# Fitting a minibinder to an Rrf2 family regulator

How can a small protein cover a greasy patch ringed by charges? That was the problem posed by this site on a bacterial Rrf2 family transcriptional regulator, where leucines and phenylalanines lay among lysines, arginines and glutamates, beside a glycine-rich loop. Burying nonpolar surface generally pays, but burying a charge without a partner is costly.

Target sequence: MRLSKKTEYALRALMYASRFPEGTTFQIRDLAERNGIPKKFLELILLELKNAGMLSSRRGVGGGYLLARRPDSIRSSEIVEVFEGPMAARDRQKGSGRTEKEGASPAVSRLVEEASGAAAAVFSRSTLADLVREEDDATQRRRSNMMYFI

Starting sequence of the 87-residue helical minibinder: QSLPEGYTYEDLAWDRFIQLLAARQEAGASAEEILEMSEEEYEEILAEAEEEIAEELAGLSPEEKRELFQKVLREFLEAKAAFLASQ

Co-folded model of the target and the binder:
């Protein structure tokens, strides 16, 4: 499975936002630069995340964004589904948006549904806070390994 | 408040345009409704942005201002097209 660029960037943007204390704004310019995301593309992603209730914005010159919900209350599946649609609905949209009049294989349909359900379960098990913690653990491990060679 | 070093007229116009789109969300528009606006509707919002930063743009001729906002619109439509095509 491959996530779209907007989904990948959205996950990275929200992980960045999660590092700020509650109520603290961050600048989109800094987010874009630190994460290597084209700023104008990122702005459209943030509009969608604001619409989904995950970000709030502030007005004014140099206006910023802040996380609108606690990181441990935002499941990874919610973020993915903003841009990809419901994981099960991608399969159901294939089947539900059109009848299976063409003699579609029940075995193939079941296999696809099972795979989609497994992917959805993986995303549903982790929160934004979990992703940040996993990222921090990986970063700490890398730094510790470098210290052994001094 | 003065503009940061390296902050261009294009940055100023773009940022003000985006803030006006975000204000529409606070007034109840969805992100989908904003992205589905006509080019004419975006032009109206750009005209509002131009009025709001008129003092900052005082050094530009009318033709330079027109080119500035046409460029902002073009770049926004390009970013929107890339965003919508990203599946």
């Amino acid at each position: 499975m491959r996530l779209s660029k907007k989904t990948e960037y959205a996950l990275r943007a929200l992980m960045y936002a999660s590092r700020f204390p509650e109520g603290t704004t961050f600048q989109i310019r800094d987010l874009a630069e630190r994460n290597g995301i084209p700023k104008k593309f990122l702005e459209l992603i943030l509009l969608e995340l604001k619409n989904a209730g995950m970000l709030s914005s502030r007005r004014g010159v140099g206006g910023g964004y802040l996380l609108a919900r606690r990181p441990d209350s935002i499941r990874s599946s919610e973020i993915v589904e903003v841009f990809e649609g419901p994981m099960a609905a991608r399969d159901r949209q294939k089947g539900s948006g059109r009848t299976e009049k063409e003699g579609a294989s029940p075995a193939v349909s079941r296999l696809v549904e099972e795979a989609s359900g497994a992917a959805a379960a993986v995303f549903s098990r982790s929160t934004l806070a979990d992703l940040v913690r996993e990222e921090d653990d990986a970063t700490q491990r890398r730094r510790s390994n470098m210290m052994y060679f001094i | 408040q003065s503009l940061p070093e390296g902050y261009t007229y294009e940055d100023l116009a773009w940022d003000r345009f985006i803030q006006l789109l975000a204000a529409r969300q606070e007034a109840g528009a969805s992100a989908e409704e904003i992205l589905e606006m006509s080019e004419e509707e975006y032009e109206e919002i750009l005209a509002e942005a131009e009025e709001e930063i008129a003092e900052e743009l005082a050094g530009l001729s009318p033709e330079e201002k027109r080119e500035l906002f046409q460029k902002v619109l073009r770049e926004f439509l390009e970013a929107k097209a890339a965003f919508l095509a990203s599946q």

All structures and outcomes here were predicted by a structural model and remain untested by experiment. Each step mutated the current lead, the best design up to that point, and was compared with it.

## The edges of the hydrophobic patch

The first step was E26->D + A82->Y. The binder's E26, in helix 1, formed a salt bridge with target K50, while its A82, in helix 4, only grazed target F41. The change was predicted to help binding greatly, and the pair was carried forward. D26 kept the bridge, and Y82 lay against target F41 and hydrogen-bonded to target K5. The ring may have filled space that alanine left empty, though neither mutation was tested alone.

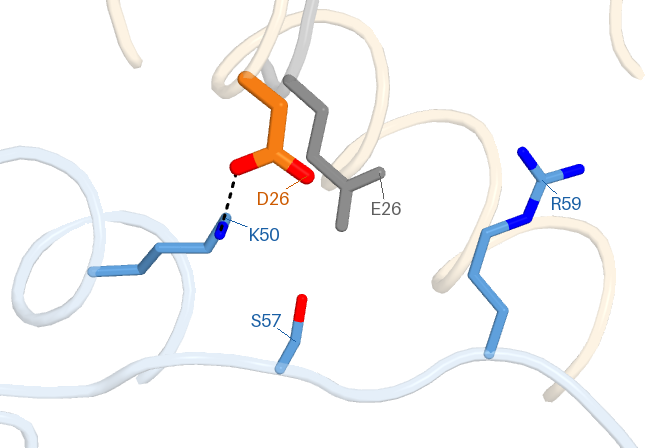
E26->D, with the old side chain in gray, the new one in orange, and target K50, S57 and R59 in blue. These views use one predicted model apiece and draw its polar contacts as dashes; the discussion ignores those that don't recur across predictions.

Next came Q25->E + F83->H. In helix 1, Q25 touched target L47 and K50 and hydrogen-bonded to the L47 backbone. The binder's F83, in helix 4, nestled among target K6, F41, L44, I45 and E48. The modeled complex suggested that the pair loosened binding, so it was dropped. E25 moved its hydrogen bond to the backbone of target N51, while H83 bonded to target E48 but lost F41. A smaller, more polar ring probably suited this patch less, although E25 may have contributed.

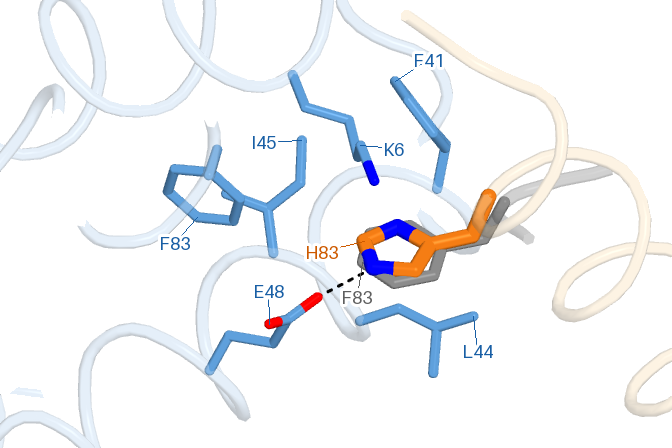
Binder F83->H among target K6, F41, L44, I45, E48 and F83.

S86->A altered a residue in the binder's tail that touched target F41 and made a backbone hydrogen bond with target K6. Its predicted effect on binding was neutral, and serine stayed. Alanine rested against both residues, suggesting that the hydroxyl added little.

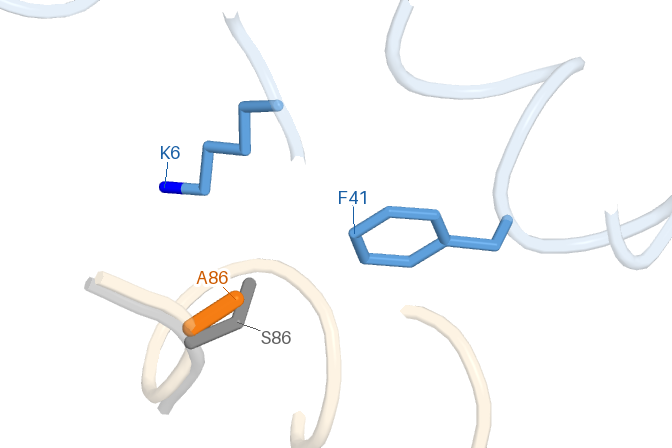
S86->A beside target K6 and F41.

## Around target K39, K40 and E43

E75->D shortened a helix 4 side chain that lay against target K40 and formed a salt bridge with it. In this binder, the mutation boosted predicted binding and joined the current lead. D75 kept both interactions. Elsewhere, the backbone of binder G6 gained a hydrogen bond to target R29, and binder K71 came near the like-charged target K40. Aspartate may have given up less flexibility to form the same bridge, but the contacts did not settle the cause.

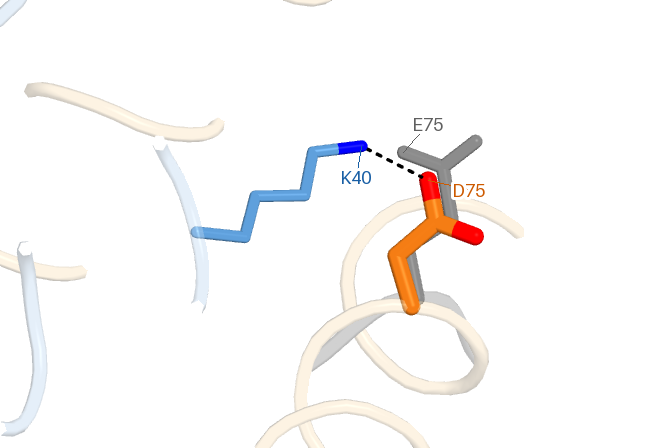
E75->D next to target K40.

Q1->G + D15->N changed the binder's first residue, which had no lasting target contact, and a helix 1 aspartate that paired with target K39 close to target E43. With these mutations, computed binding came out about equal to the current lead's, and neither was kept. Neither new residue held a steady contact, though binder Y7 gained a hydrogen bond to target Q27. Removing the charge plausibly canceled an attraction and a repulsion together.

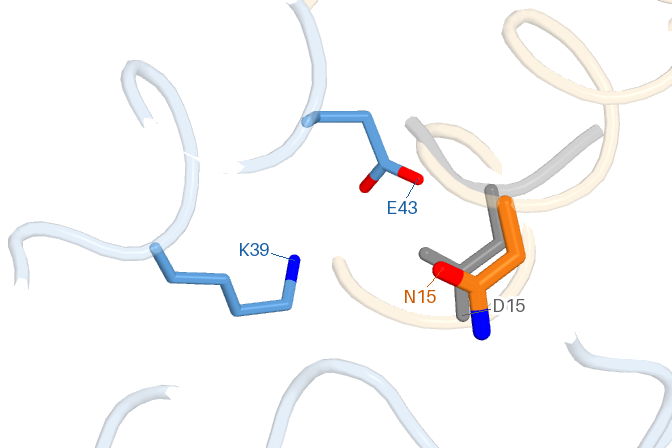
D15->N near target K39 and E43.

In W14->Q + Q87->E, the helix 1 tryptophan had covered target K40 and E43 and hydrogen-bonded to the latter, while the terminal Q87 had brushed target K6. The change was predicted to hurt binding badly and was discarded. Q14 hydrogen-bonded to target K39 and E43 but lost the packing, and E87 only skimmed target S4. Polar bonds probably could not replace the broad indole surface, although this step did not isolate that effect.

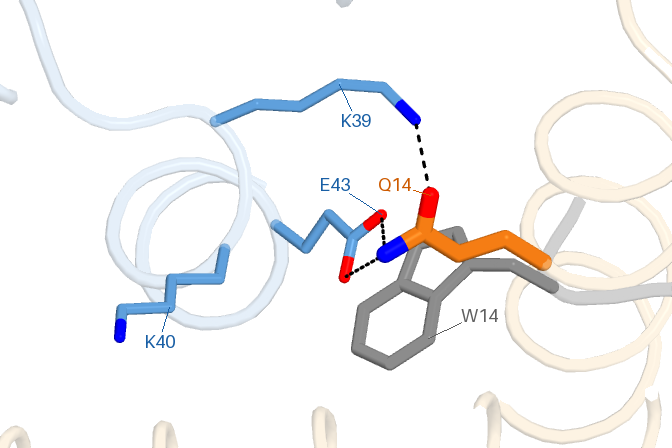
W14->Q with target K39, K40 and E43.

## The rim of the site

R16->E reversed a charge in helix 1, where arginine had made glancing contact with target G60 and V61. The model suggested no real change in binding, so arginine remained. E16 formed a salt bridge with target R59, while binder G6 lost its bond to target R29. That loss, or competition from water, may have offset the new ion pair.

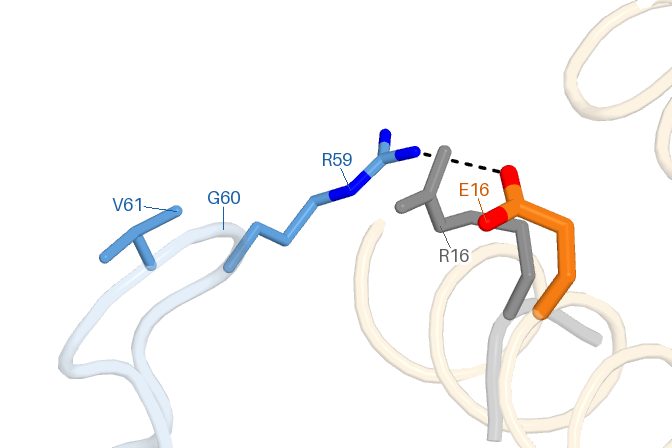
R16->E beside target R59, G60 and V61.

Q87->D replaced the terminal glutamine that just reached target K6. The computed effect was neutral, and the mutation was left behind. D87 did form a salt bridge with that lysine, but a chain end may be too mobile and exposed to profit from one.

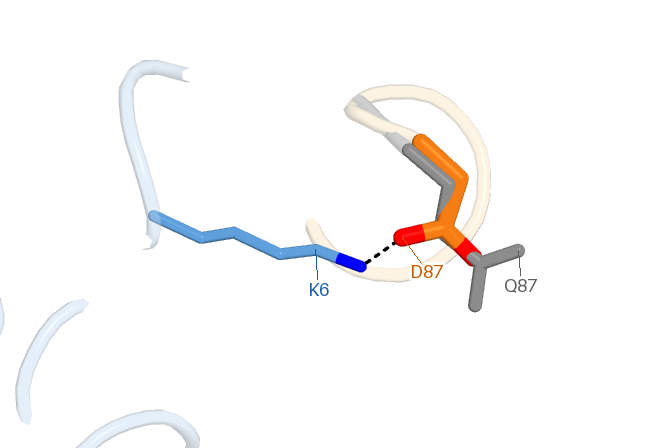
Q87->D near target K6.

Q25->Y put a ring where glutamine had touched target K50 and bonded to the backbone of target L47. It did not alter predicted binding and was not retained. Y25 leaned on target L47 and N51 and hydrogen-bonded to target E48, but binder A31 lost its own contacts with E48 and N51. It looked like an even trade.

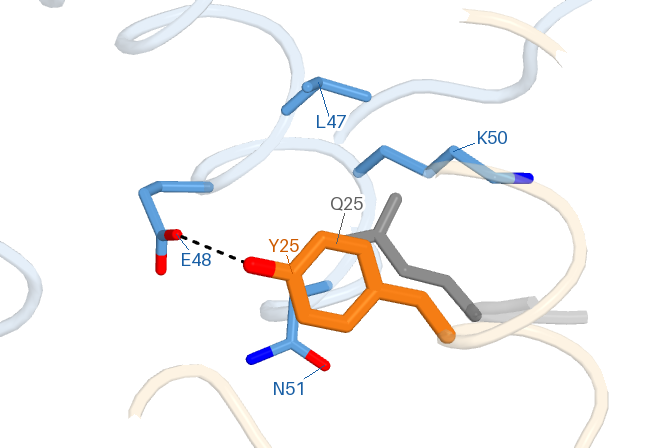
Q25->Y among target L47, E48, K50 and N51.

Y82->W enlarged the binder's ring resting on target F41. With tryptophan, modeled binding came out about level with the current lead, which kept tyrosine. W82 reached target K6, Y9, F41 and I45, while binder Q25 slipped off target K50 and binder A31 off target E48. Those losses may have balanced the wider footprint.

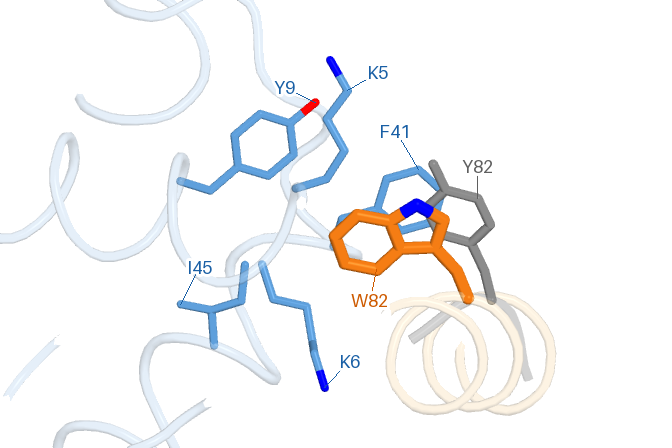
Y82->W with target K5, K6, Y9, F41 and I45.

## The target's central helix and glycine-rich loop

I18->V + D26->E changed two helix 1 residues, an isoleucine lying against target E43 and the aspartate paired with target K50. The pair was predicted to hurt binding severely and was set aside. V18 still touched E43 and E26 still bridged to K50, so the direct contacts did not explain the drop. Both steps involving position 26 favored the design with aspartate, but each included a second mutation.

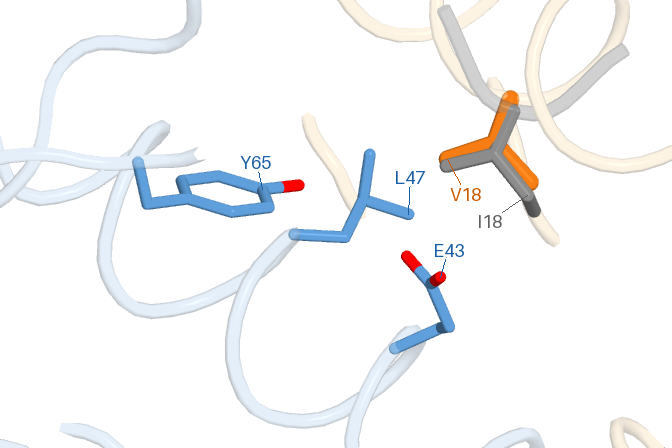
I18->V near target E43, L47 and Y65.

F83->E put a carboxylate where the binder's ring met target K6, F41, L44, I45 and E48. The modeled complex pointed to much looser binding, and phenylalanine stayed. E83 formed a salt bridge with target K6 and still touched F41, but it lost L44 and I45 and sat near the negative E48. Lost hydrophobic burial and charge repulsion likely outweighed the bridge.

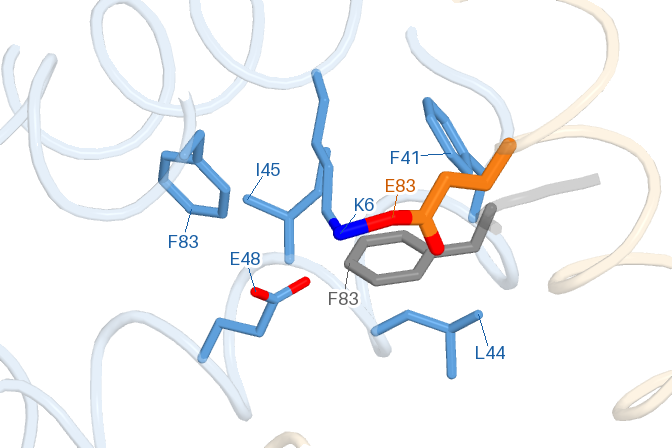
Binder F83->E among target K6, F41, L44, I45, E48 and F83.

Q19->S + A79->F shrank one side chain and enlarged another. In helix 1, Q19 lay along target R59 and G60 and hydrogen-bonded to the G60 backbone, while A79, in helix 4, touched target K40. The predicted effect was strongly detrimental, and the pair was rejected. The model could not place this binder reliably, leaving no new contacts to interpret. Serine may have been too short, phenylalanine too bulky, or both.

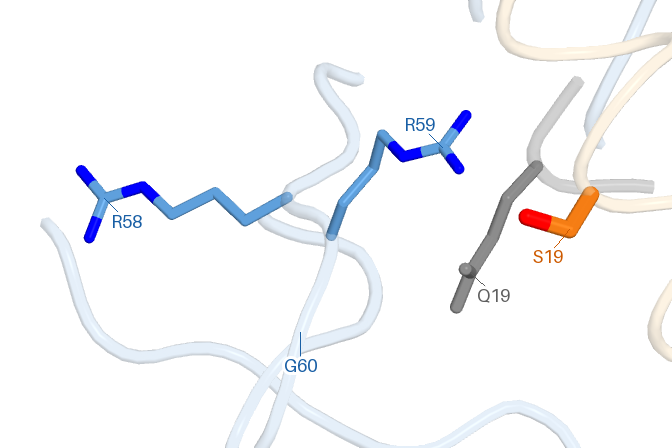
Q19->S beside target R58, R59 and G60.

D15->Y swapped the aspartate near target K39 and E43 for an aromatic residue. It sharply reduced predicted binding and was abandoned. Again, no trustworthy arrangement of the complex emerged. Since uncharged asparagine had been tolerated here, bulk was a likelier cause than the missing salt bridge.

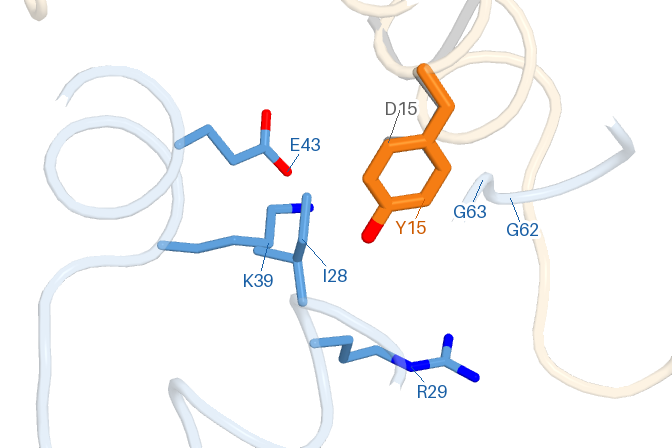
D15->Y with target I28, R29, K39, E43, G62 and G63.

F76->Y added a hydroxyl to the helix 4 ring resting on target L44. With it, computed binding came out stronger, and this variant became the current lead. Y76 stayed on L44 with no evident hydrogen bond to the target. Binder L21 now met target L47 and binder Q25 met target N51, while binder A31 left target E48. A subtle resettling of the helices may have accounted for the gain.

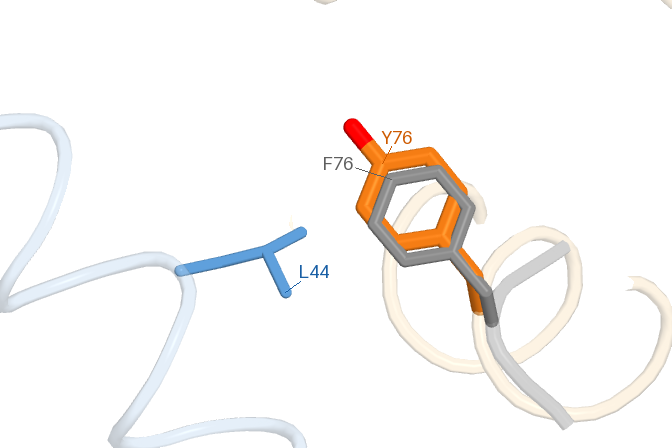
F76->Y next to target L44.

Q19->R replaced the glutamine that lay against target R59 and bonded to the backbone of target G60. The change was predicted to hurt binding greatly, so glutamine was kept. R19 hardly reached G60, binder P4 lost target V61, and binder E52 lost its salt bridge with target R59. A long, positive side chain probably fitted poorly against a loop already carrying arginine.

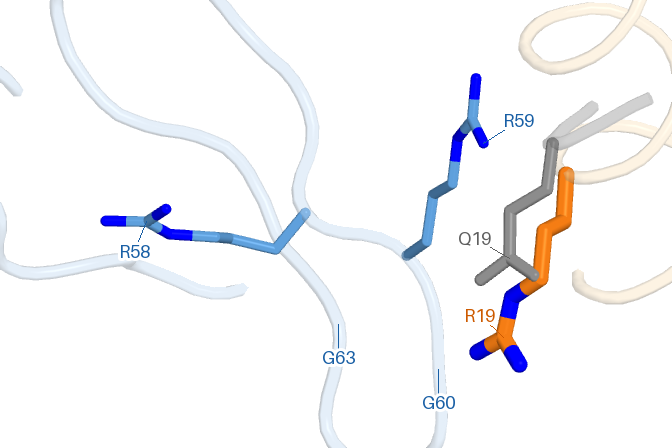
Q19->R near target R58, R59, G60 and G63.

W14->F + D75->E altered two binder residues touching target K40: the tryptophan that also bonded to target E43, and the aspartate that paired with the lysine's charge. The model suggested far looser binding, and the current lead stood. F14 still covered K40 and E43 but lacked the hydrogen bond, while E75 kept the bridge. Undoing the favorable E75->D probably explained part of the drop, and losing the indole NH may have added to it.

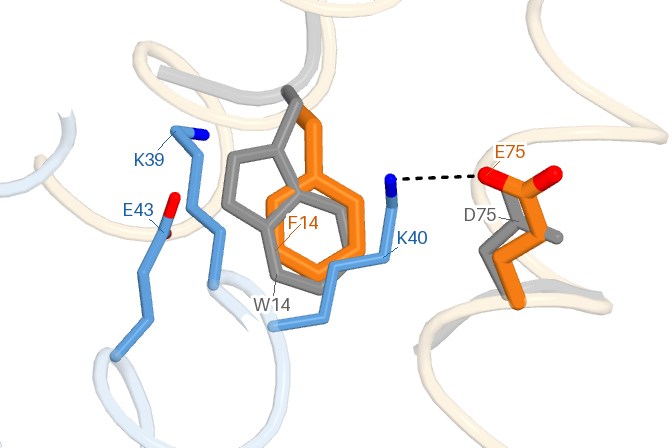
W14->F + D75->E with target K39, K40 and E43.

## The whole interface

The best design carried E26->D + E75->D + F76->Y + A82->Y, and its predicted binding was far better than that of the starting design.

Final sequence: QSLPEGYTYEDLAWDRFIQLLAARQDAGASAEEILEMSEEEYEEILAEAEEEIAEELAGLSPEEKRELFQKVLRDYLEAKAYFLASQ

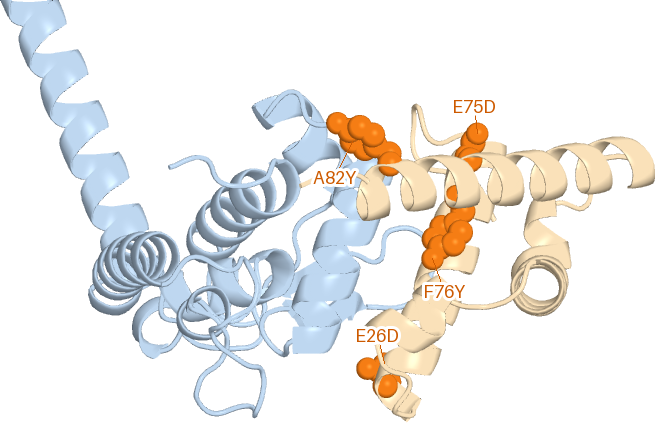
The final complex, with the target in pale blue, the binder in pale orange, and side chains that differ from the start as orange spheres.

On the binder's helix 4, the predictions favored aromatic rings over the hydrophobic patch: phenylalanine at 83 against target F41, L44 and I45, tyrosine at 76 on target L44, and tyrosine or tryptophan at 82. For pairing with target K40, they preferred aspartate to glutamate at 75.

On helix 1, they favored glutamine at 19 to reach the backbone of target G60. Tryptophan at 14 across target K40 and E43, isoleucine at 18 and aspartate at 26 facing target K50 also looked worth keeping, as did helix 4's small A79, though that evidence came from paired mutations.

The predictions argued against polar or charged residues at binder position 83, a bulky ring at 15 and arginine at 19. Extra salt bridges from positions 16 and 87 brought no expected gain. Overall, they favored a well-covered hydrophobic patch, bordered by polar side chains of just the length to meet their partners.